Q: The target is Cu-Zn superoxide dismutase, with this sequence: MSFPIRATCSISPKGKPCGGGEEQAPGCTGVVTFVQESEDKCVITWDLKGCGKAGLHGFHIHEKADFSNGCMSAGPHWNPHGKNHGAPSDEDRHAGDMGNITVDENGESKGSLTDHLIKIFGEFTVVGRSVMVHADEDDLGKGDHSEPGTNGKTSLTTGNAGARIGCGEIILMQSKI

The starting minibinder is: GMTEFEKLRQEILDFMEDVGTKWSWGELNDLNAIKTVEDLEILLKVLKDYRVEEEAKERRRRNQ

Here is the predicted structure of the unmutated complex.
């Protein structure tokens, strides 16, 4: 297979209220696109609206594209290599850790990132898995790990990014000549 | 005593403690956003189904 390879993901709340995400951002919708430009270079671009409050929102690839109970059914972060949660720039990160997107005062976000671990081809392809938009800021694994209870541990698993407000299946696109 | 909501929430917390360090689950943040018994029941079912699937995969690997 030759590069570039393309995939797309249509984001929506997936209807069923689970995890409270629909109430926090009931209209989180839009498109995420993937362009694999080379073996180690994937450009991910998003154009989203209805994302809720202004600020940073966690942005991840989750293991499943199962939406039978809304975005909750999509399971955990895509983590085929058994790592801790981190920032995209960290060596110790989930393969699905895409950090945060910036949502403006109108609840909209447009942007792009380039990633070396996310692939839409081969054994560890994210095709058939899901993109997830969260209600709150991902702490990027930098939370206070000594904090009592589970909040310290969840920094290393989810980044404390909160409810799942929008999700969709990553689908491989057929290039047109 | 504890309400049905509080009992279910505690059951999910206990479940997460048992499995959370083994799998990259972040349902605790989702748990804090959940406000109804119905949604707690859904989350608990999702977690239990996922655990069953993962335990089955692990058994198959050991038997190969």
């Amino acid at each position: 297979m030759s590069f570039p390879i393309r995939a797309t993901c249509s984001i929506s709340p997936k209807g069923k209220p689970c995890g409270g995400g629909e109430e926090q951002a009931p209209g989180c919708t839009g498109v995420v696109t993937f362009v694999q430009e080379s073996e180690d270079k994937c450009v991910i671009t998003w154009d989203l609206k209805g994302c809720g409050k202004a600020g940073l929102h966690g942005f991840h690839i989750h293991e499943k594209a199962d939406f039978s109970n809304g975005c909750m059914s999509a399971g955990p972060h895509w983590n085929p290599h058994g790592k801790n949660h981190g920032a995209p720039s960290d060596e110790d990160r989930h393969a699905g850790d895409m950090g945060n997107i910036t949502v403006d005062e109108n609840g909209e976000s447009k942007g792009s990132l380039t990633d070396h671990l996310i692939k839409i081809f081969g054994e560890f392809t994210v095709v058939g898995r899901s993109v997830m938009v969260h209600a709150d800021e991902d702490d990027l694994g930098k939370g206070d790990h000594s904090e009592p209870g589970t909040n310290g541990k969840t920094s290393l698993t989810t980044g404390n990014a909160g409810a799942r407000i929008g999700c969709g299946e990553i689908i491989l696109m057929q290039s047109k000549i | 005593g504890m309400t049905e909501f509080e009992k279910l929430r505690q059951e999910i917390l206990d479940f997460m403690e048992d499995v959370g360090t083994k799998w990259s689950w972040g349902e605790l943040n989702d748990l804090n956003a959940i406000k109804t018994v119905e949604d707690l029941e859904i989350l608990l079912k999702v977690l239990k189904d996922y655990r069953v699937e993962e335990e089955a995969k692990e058994r198959r690997r050991r038997n190969q």

A: Every structure and outcome here is computed by prediction, not measured.

Q: What's the binding outcome of histidine in place of Leu28, phenylalanine in place of Asp30 and asparagine in place of Ala33? In the binder's second helix, Leu28 contacts target Thr150 and Thr154, Asp30 target Met72 and Arg164, and Ala33 target Ala163.

A: No meaningful shift is predicted. Phe30 trades the Arg164 salt bridge for packing against target Gly19, His28 keeps only Thr150, and Asn33 makes glancing contacts. A new salt bridge, binder Asp39 to target Lys16, may offset the losses. The starting design remains the parent.

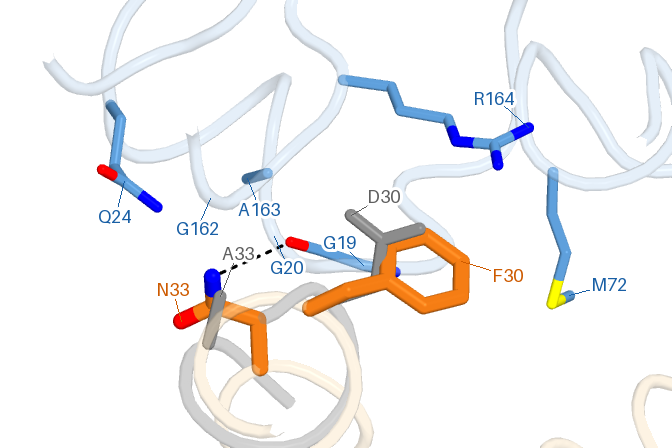
Swaps to Phe30 and Asn33 near target Gly19, Met72 and Arg164, with old side chains gray, new ones orange and target residues blue. Each close-up shows one of several predicted models, with close polar atoms joined by dashes; the text goes by what most predictions agree on, which may be fewer bonds.

Q: Rate alanine in place of Glu17, lysine in place of Glu27 and aspartate in place of Glu53 for affinity. Glu17 and Glu53 form salt bridges with target Lys153 and Lys64; Glu27 grazes target Arg164.

A: Negative, by prediction, with no reliable placement on the target. Removing one bridging charge and shortening another may weaken both pairings.

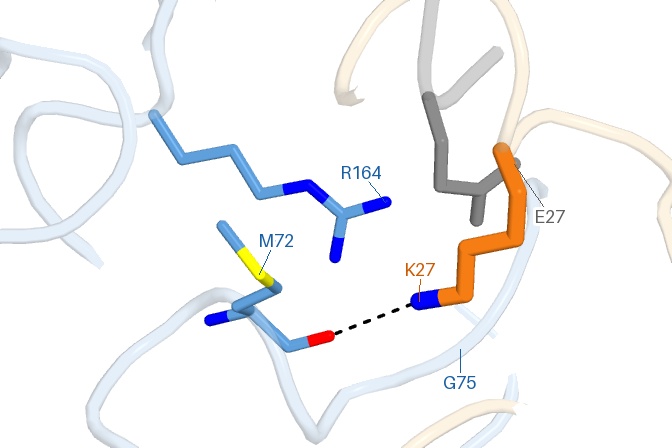
Lysine in place of Glu27, with target Met72 and Arg164.

Q: Should I prioritize serine in place of Asp39 and arginine in place of Leu43? In the third helix, Asp39 brushes target Pro17 and Cys18, and Leu43 rests on target Met72.

A: No, predicted binding falls, and the docking is uncertain. Charged arginine probably suits the greasy methionine poorly.

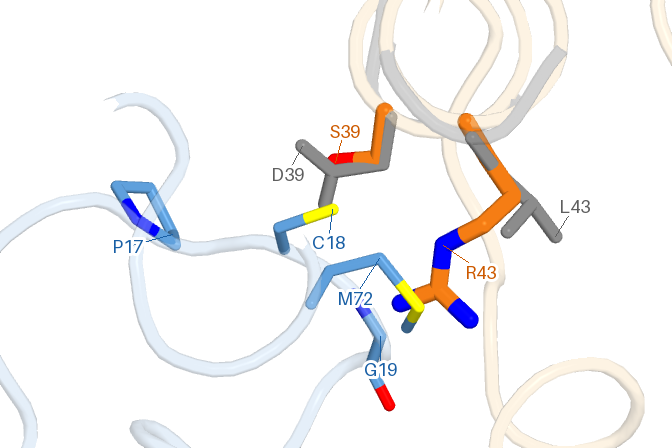
Swaps to Ser39 and Arg43, overlaid on the parent's pose, with target Pro17 and Met72.

Q: Is threonine in place of Trp25, tyrosine in place of Ala33 and glutamine in place of Ile42 an upgrade? The old residues contact target Gly75, Pro76 and Thr157; Ala163; and Asn69, respectively.

A: No, it's a large predicted downgrade, without a trustworthy pose. Losing two hydrophobic side chains could explain it, as could crowding by tyrosine.

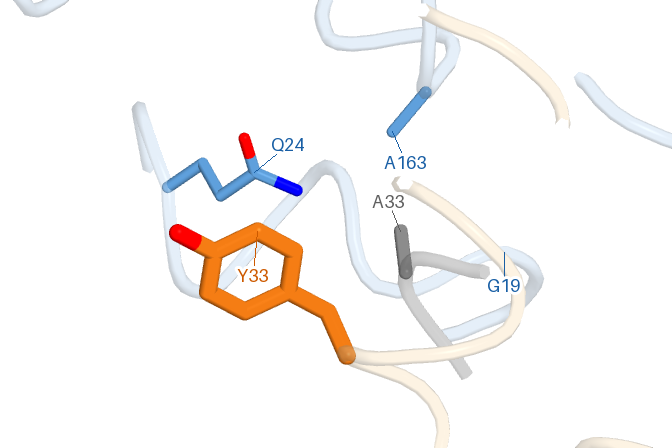
Tyrosine in place of Ala33, overlaid on the parent's pose, with target Gln24 and Ala163.

Q: If I introduce leucine in place of Ala33, leucine in place of Ile34 and lysine in place of Glu53, does binding go down? They currently meet target Ala163, Gly19 and Lys64, respectively.

A: Yes, it's predicted to drop, and no dependable arrangement emerges. Lys53 would plausibly repel the lysine that glutamate attracts.

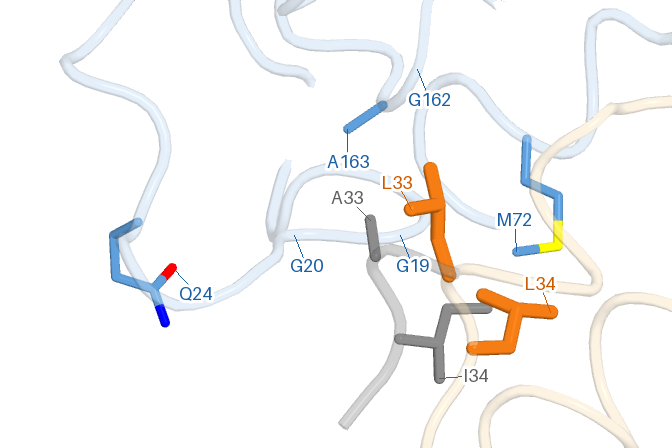
Swaps to Leu33 and Leu34, with target Gly19 and Ala163.

Q: What comes of proline in place of Ala33, alanine in place of Glu54 and glutamate in place of Lys57? Ala33 touches target Ala163; the other two lie near target Glu63.

A: A large predicted reduction, with the pose unresolved. Proline may disrupt the second helix, and Glu57 could reintroduce the repulsion that Ala54 removes.

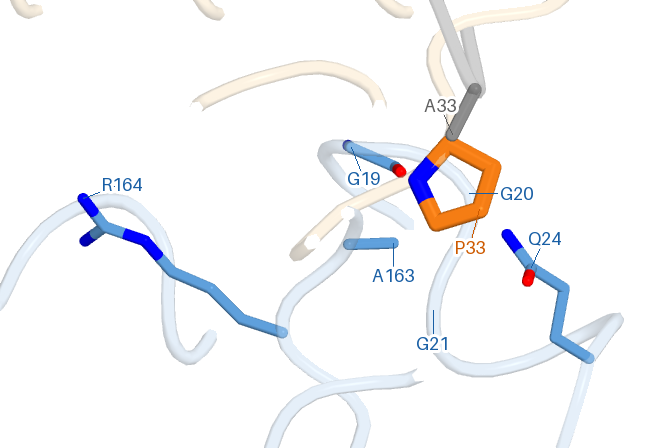
Proline in place of Ala33, overlaid on the parent's pose, with target Gly19 and Ala163.

Q: Rate methionine in place of Ala33, against target Ala163, with threonine in place of Ile34, a loop residue against target Gly19.

A: Strongly negative in the prediction, which finds no convincing fit. Methionine may be too bulky, or threonine too small and polar to cover Gly19.

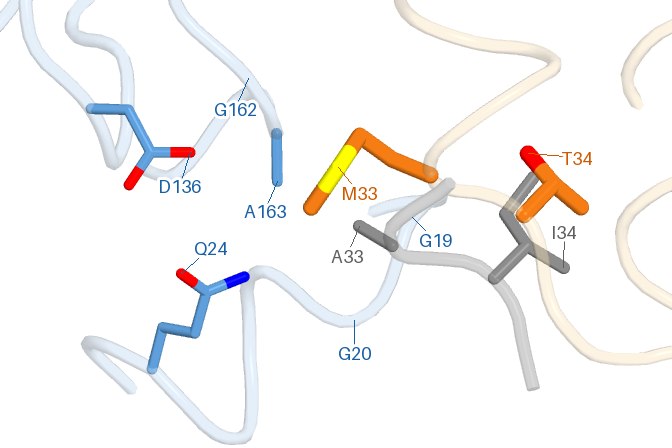
Swaps to Met33 and Thr34, with target Gly19 and Ala163.

Q: Should I prioritize phenylalanine in place of Leu28 and histidine in place of Asp39? Leu28 leans on target Thr150 and Thr154; Asp39 skims target Pro17 and Cys18.

A: No particular reason; predicted binding is about unchanged. His39 packs against target Pro17 and Gly19 and hydrogen-bonds to Gly20's backbone, but Phe28 makes no lasting contact and binder Asn29 loses its grip. These may cancel, and the starting design remains the parent.

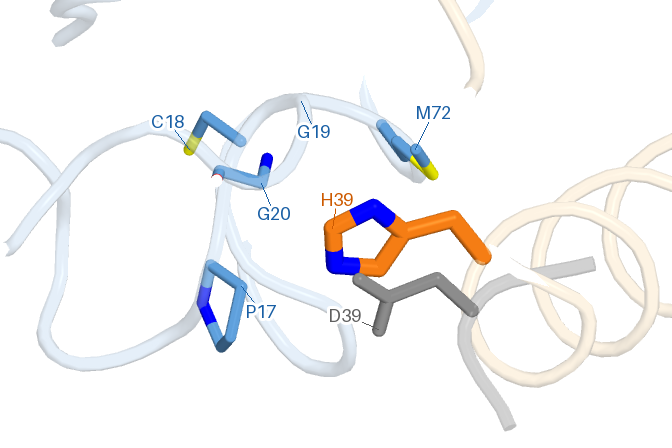
Histidine in place of Asp39, with target Pro17, Gly19 and Gly20.

Q: Is histidine in place of Gly26 with leucine in place of Glu27 an upgrade? These second-helix residues only graze target Thr158 and Arg164, respectively.

A: Yes, it's a predicted upgrade, and becomes the parent. His26 lies against target Gly75 and Pro76 and makes a backbone hydrogen bond with Arg164, while Leu27 meets target Met72. The added packing probably outweighs binder Ser24's lost hydrogen bonds to target Asn79 and His94.

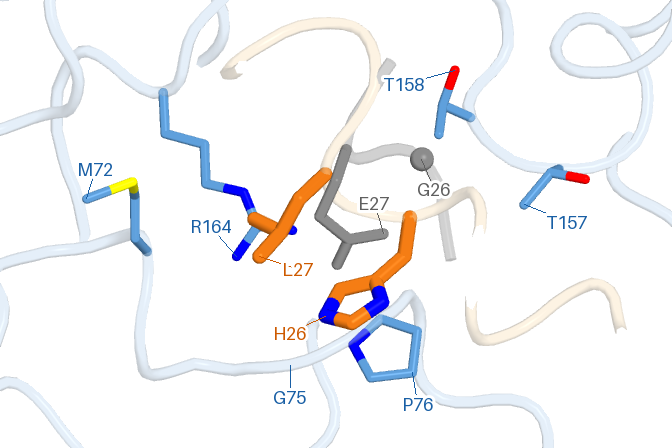
Swaps to His26 and Leu27, with target Met72, Gly75, Pro76 and Arg164.

Q: If I introduce alanine in place of Ser24 and aspartate in place of Asn29, does binding go down? Ser24 now has no stable partner; Asn29 hydrogen-bonds to target Thr158 and touches Asn160 and Gly162.

A: No, predicted binding rises sharply, making this the parent. Asp29 keeps those contacts and adds hydrogen bonds to the backbone of target Ala161 and Gly162, and binder Glu17 regains its Lys153 salt bridge. A carboxylate suits a loop's backbone NH groups, a plausible explanation, though Ala24 might also help by stabilizing the helix.

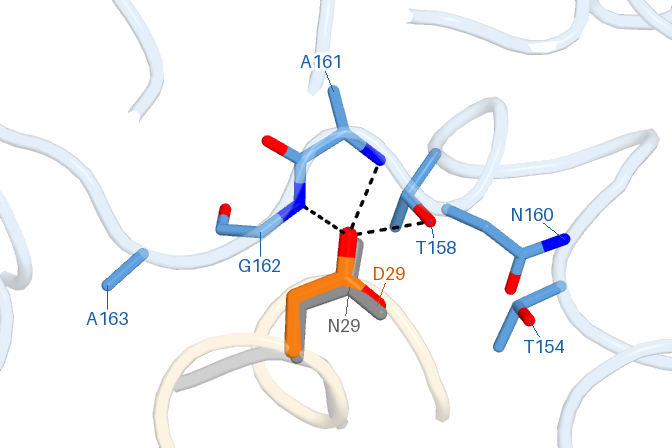
Aspartate in place of Asn29, with target Thr158, Ala161 and Gly162.

Q: What's the outcome of proline in place of Lys22, tryptophan in place of Leu27 and histidine in place of Arg51? Lys22 hydrogen-bonds to target Asn84, Leu27 touches target Met72, and Arg51 has no regular partner.

A: No meaningful predicted shift, so the parent stays. Pro22 loses the hydrogen bond and His51 stays unengaged. Trp27 bonds to Met72's backbone and covers target Gly75, Pro76 and Arg164, but binder His26 leaves Gly75 for target His77 and Thr157, so the two rings may be competing for space.

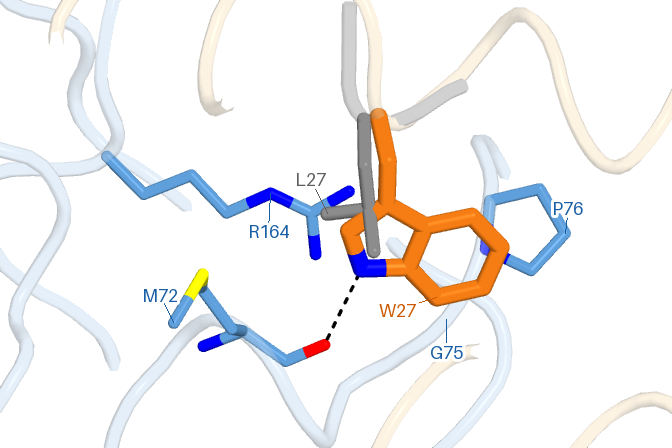
Tryptophan in place of Leu27, with target Met72, Gly75, Pro76 and Arg164.

Q: Rate glutamate in place of Thr21, a loop residue without steady target contact, plus tryptophan in place of Leu27, against target Met72.

A: Null, most likely, so the parent stays. Glu21 finds no partner, Trp27 again takes Gly75 from His26, and binder Glu17's salt bridge disappears. The larger ring seems to redistribute contacts for little gain.

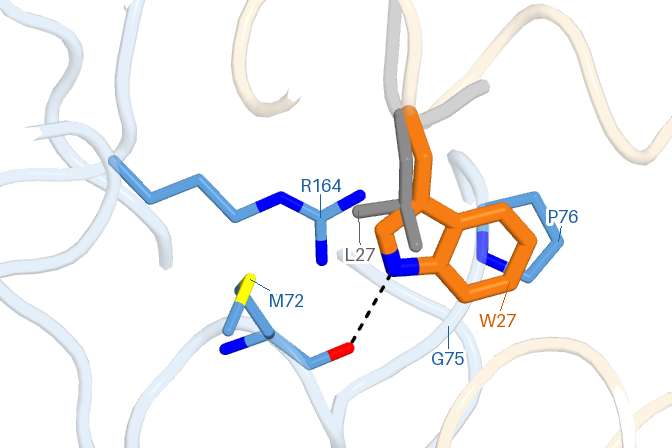
Tryptophan in place of Leu27, with target Met72, Gly75 and Arg164.

Q: Should I prioritize proline in place of Lys22, asparagine in place of Leu28 and histidine in place of Arg51? Lys22 bonds to target Asn84, Leu28 contacts target Thr150 and Thr154, and Arg51 is unengaged.

A: Yes, predicted binding rises, and this becomes the parent. Pro22 brushes target Thr157, His51 stays free, and Asn28 keeps only Thr154, which binder Trp25 now also contacts. Pro22 and His51 brought no gain alongside Trp27, which hints at Asn28 without isolating it. The contacts don't clearly explain the improvement.

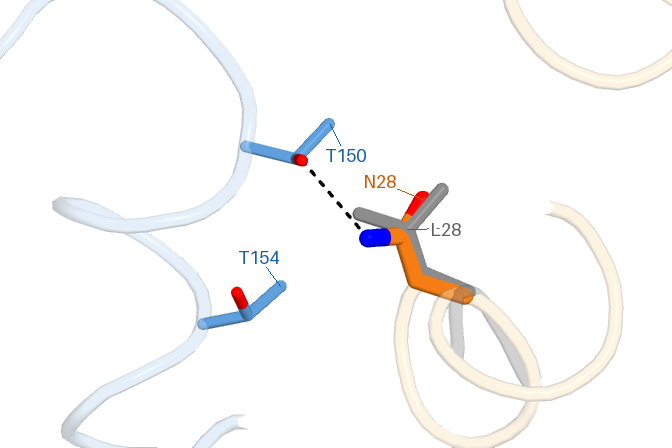
Asparagine in place of Leu28, with target Thr150 and Thr154.

Q: Is methionine in place of Leu43 with glutamine in place of Val46 an upgrade? These third-helix residues sit against target Met72 and Asn69, respectively.

A: No, it's a steep predicted downgrade, with no credible pose. This face may need compact, branched hydrophobic side chains rather than long, flexible ones.

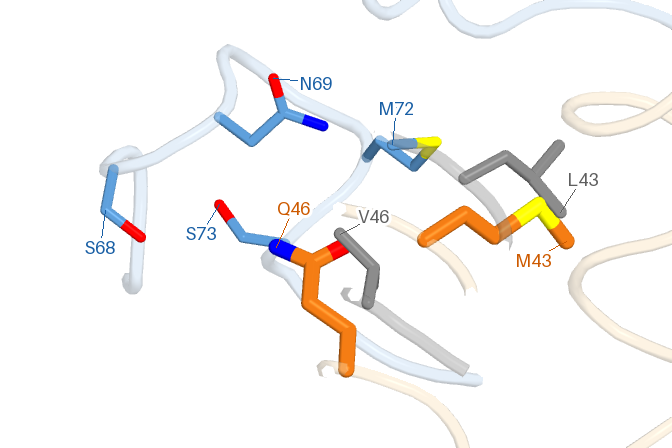
Swaps to Met43 and Gln46, with target Asn69 and Met72.

Q: If I introduce tryptophan in place of Tyr50 and asparagine in place of Glu53, does binding go down? Tyr50 hydrogen-bonds to target Glu63 and packs against Lys64 and Pro76; Glu53 pairs with Lys64.

A: Yes, it's predicted to drop heavily. Trp50 contacts only target Gly75 and Pro76, and Asn53 has no stable partner. Losing both the hydrogen bond and the salt bridge is the likely cause.

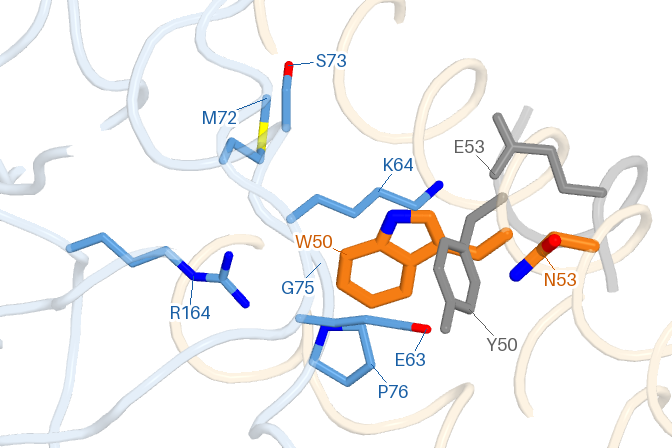
Swaps to Trp50 and Asn53, with target Glu63, Lys64 and Pro76.

Q: Which design is best overall?

A: The parent carrying Pro22, Ala24, His26, Leu27, Asn28, Asp29 and His51, predicted to bind far better than the start: GMTEFEKLRQEILDFMEDVGTPWAWHLNDDLNAIKTVEDLEILLKVLKDYHVEEEAKERRRRNQ

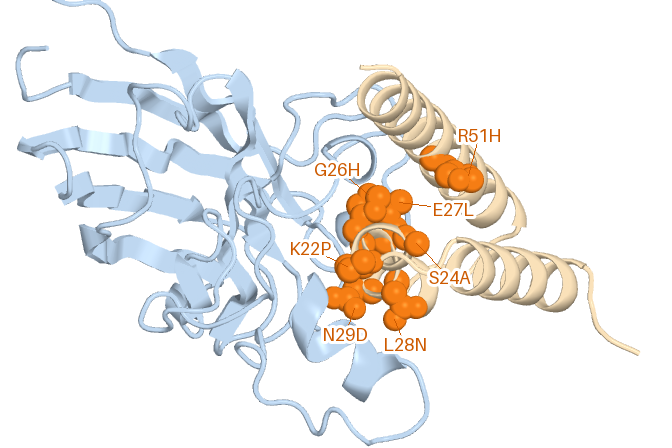
The final complex, with the target pale blue, the binder pale orange and side chains that differ from the start as orange spheres.

Q: What does this target want from a binder?

A: The predictions favor aspartate at binder position 29 for the target's Thr158 to Gly162 loop, histidine at 26 against target Gly75 and Pro76, and tryptophan at 25 against target Lys153 and Thr154, with asparagine at 28 beside it. They favor branched hydrophobic side chains at 27, 42, 43 and 46 around target Met72 and Asn69, and isoleucine at 34 against target Gly19. Tyr50 supplies a hydroxyl for target Glu63, while binder Glu17, Asp30 and Glu53 pair with target Lys153, Arg164 and Lys64, although Asp30 appears replaceable.

They disfavor replacing Leu43 or Glu53, putting polar residues at 42 or 46, and putting proline or large hydrophobic side chains at 33. Because the swaps come in groups, each single-position preference is an inference.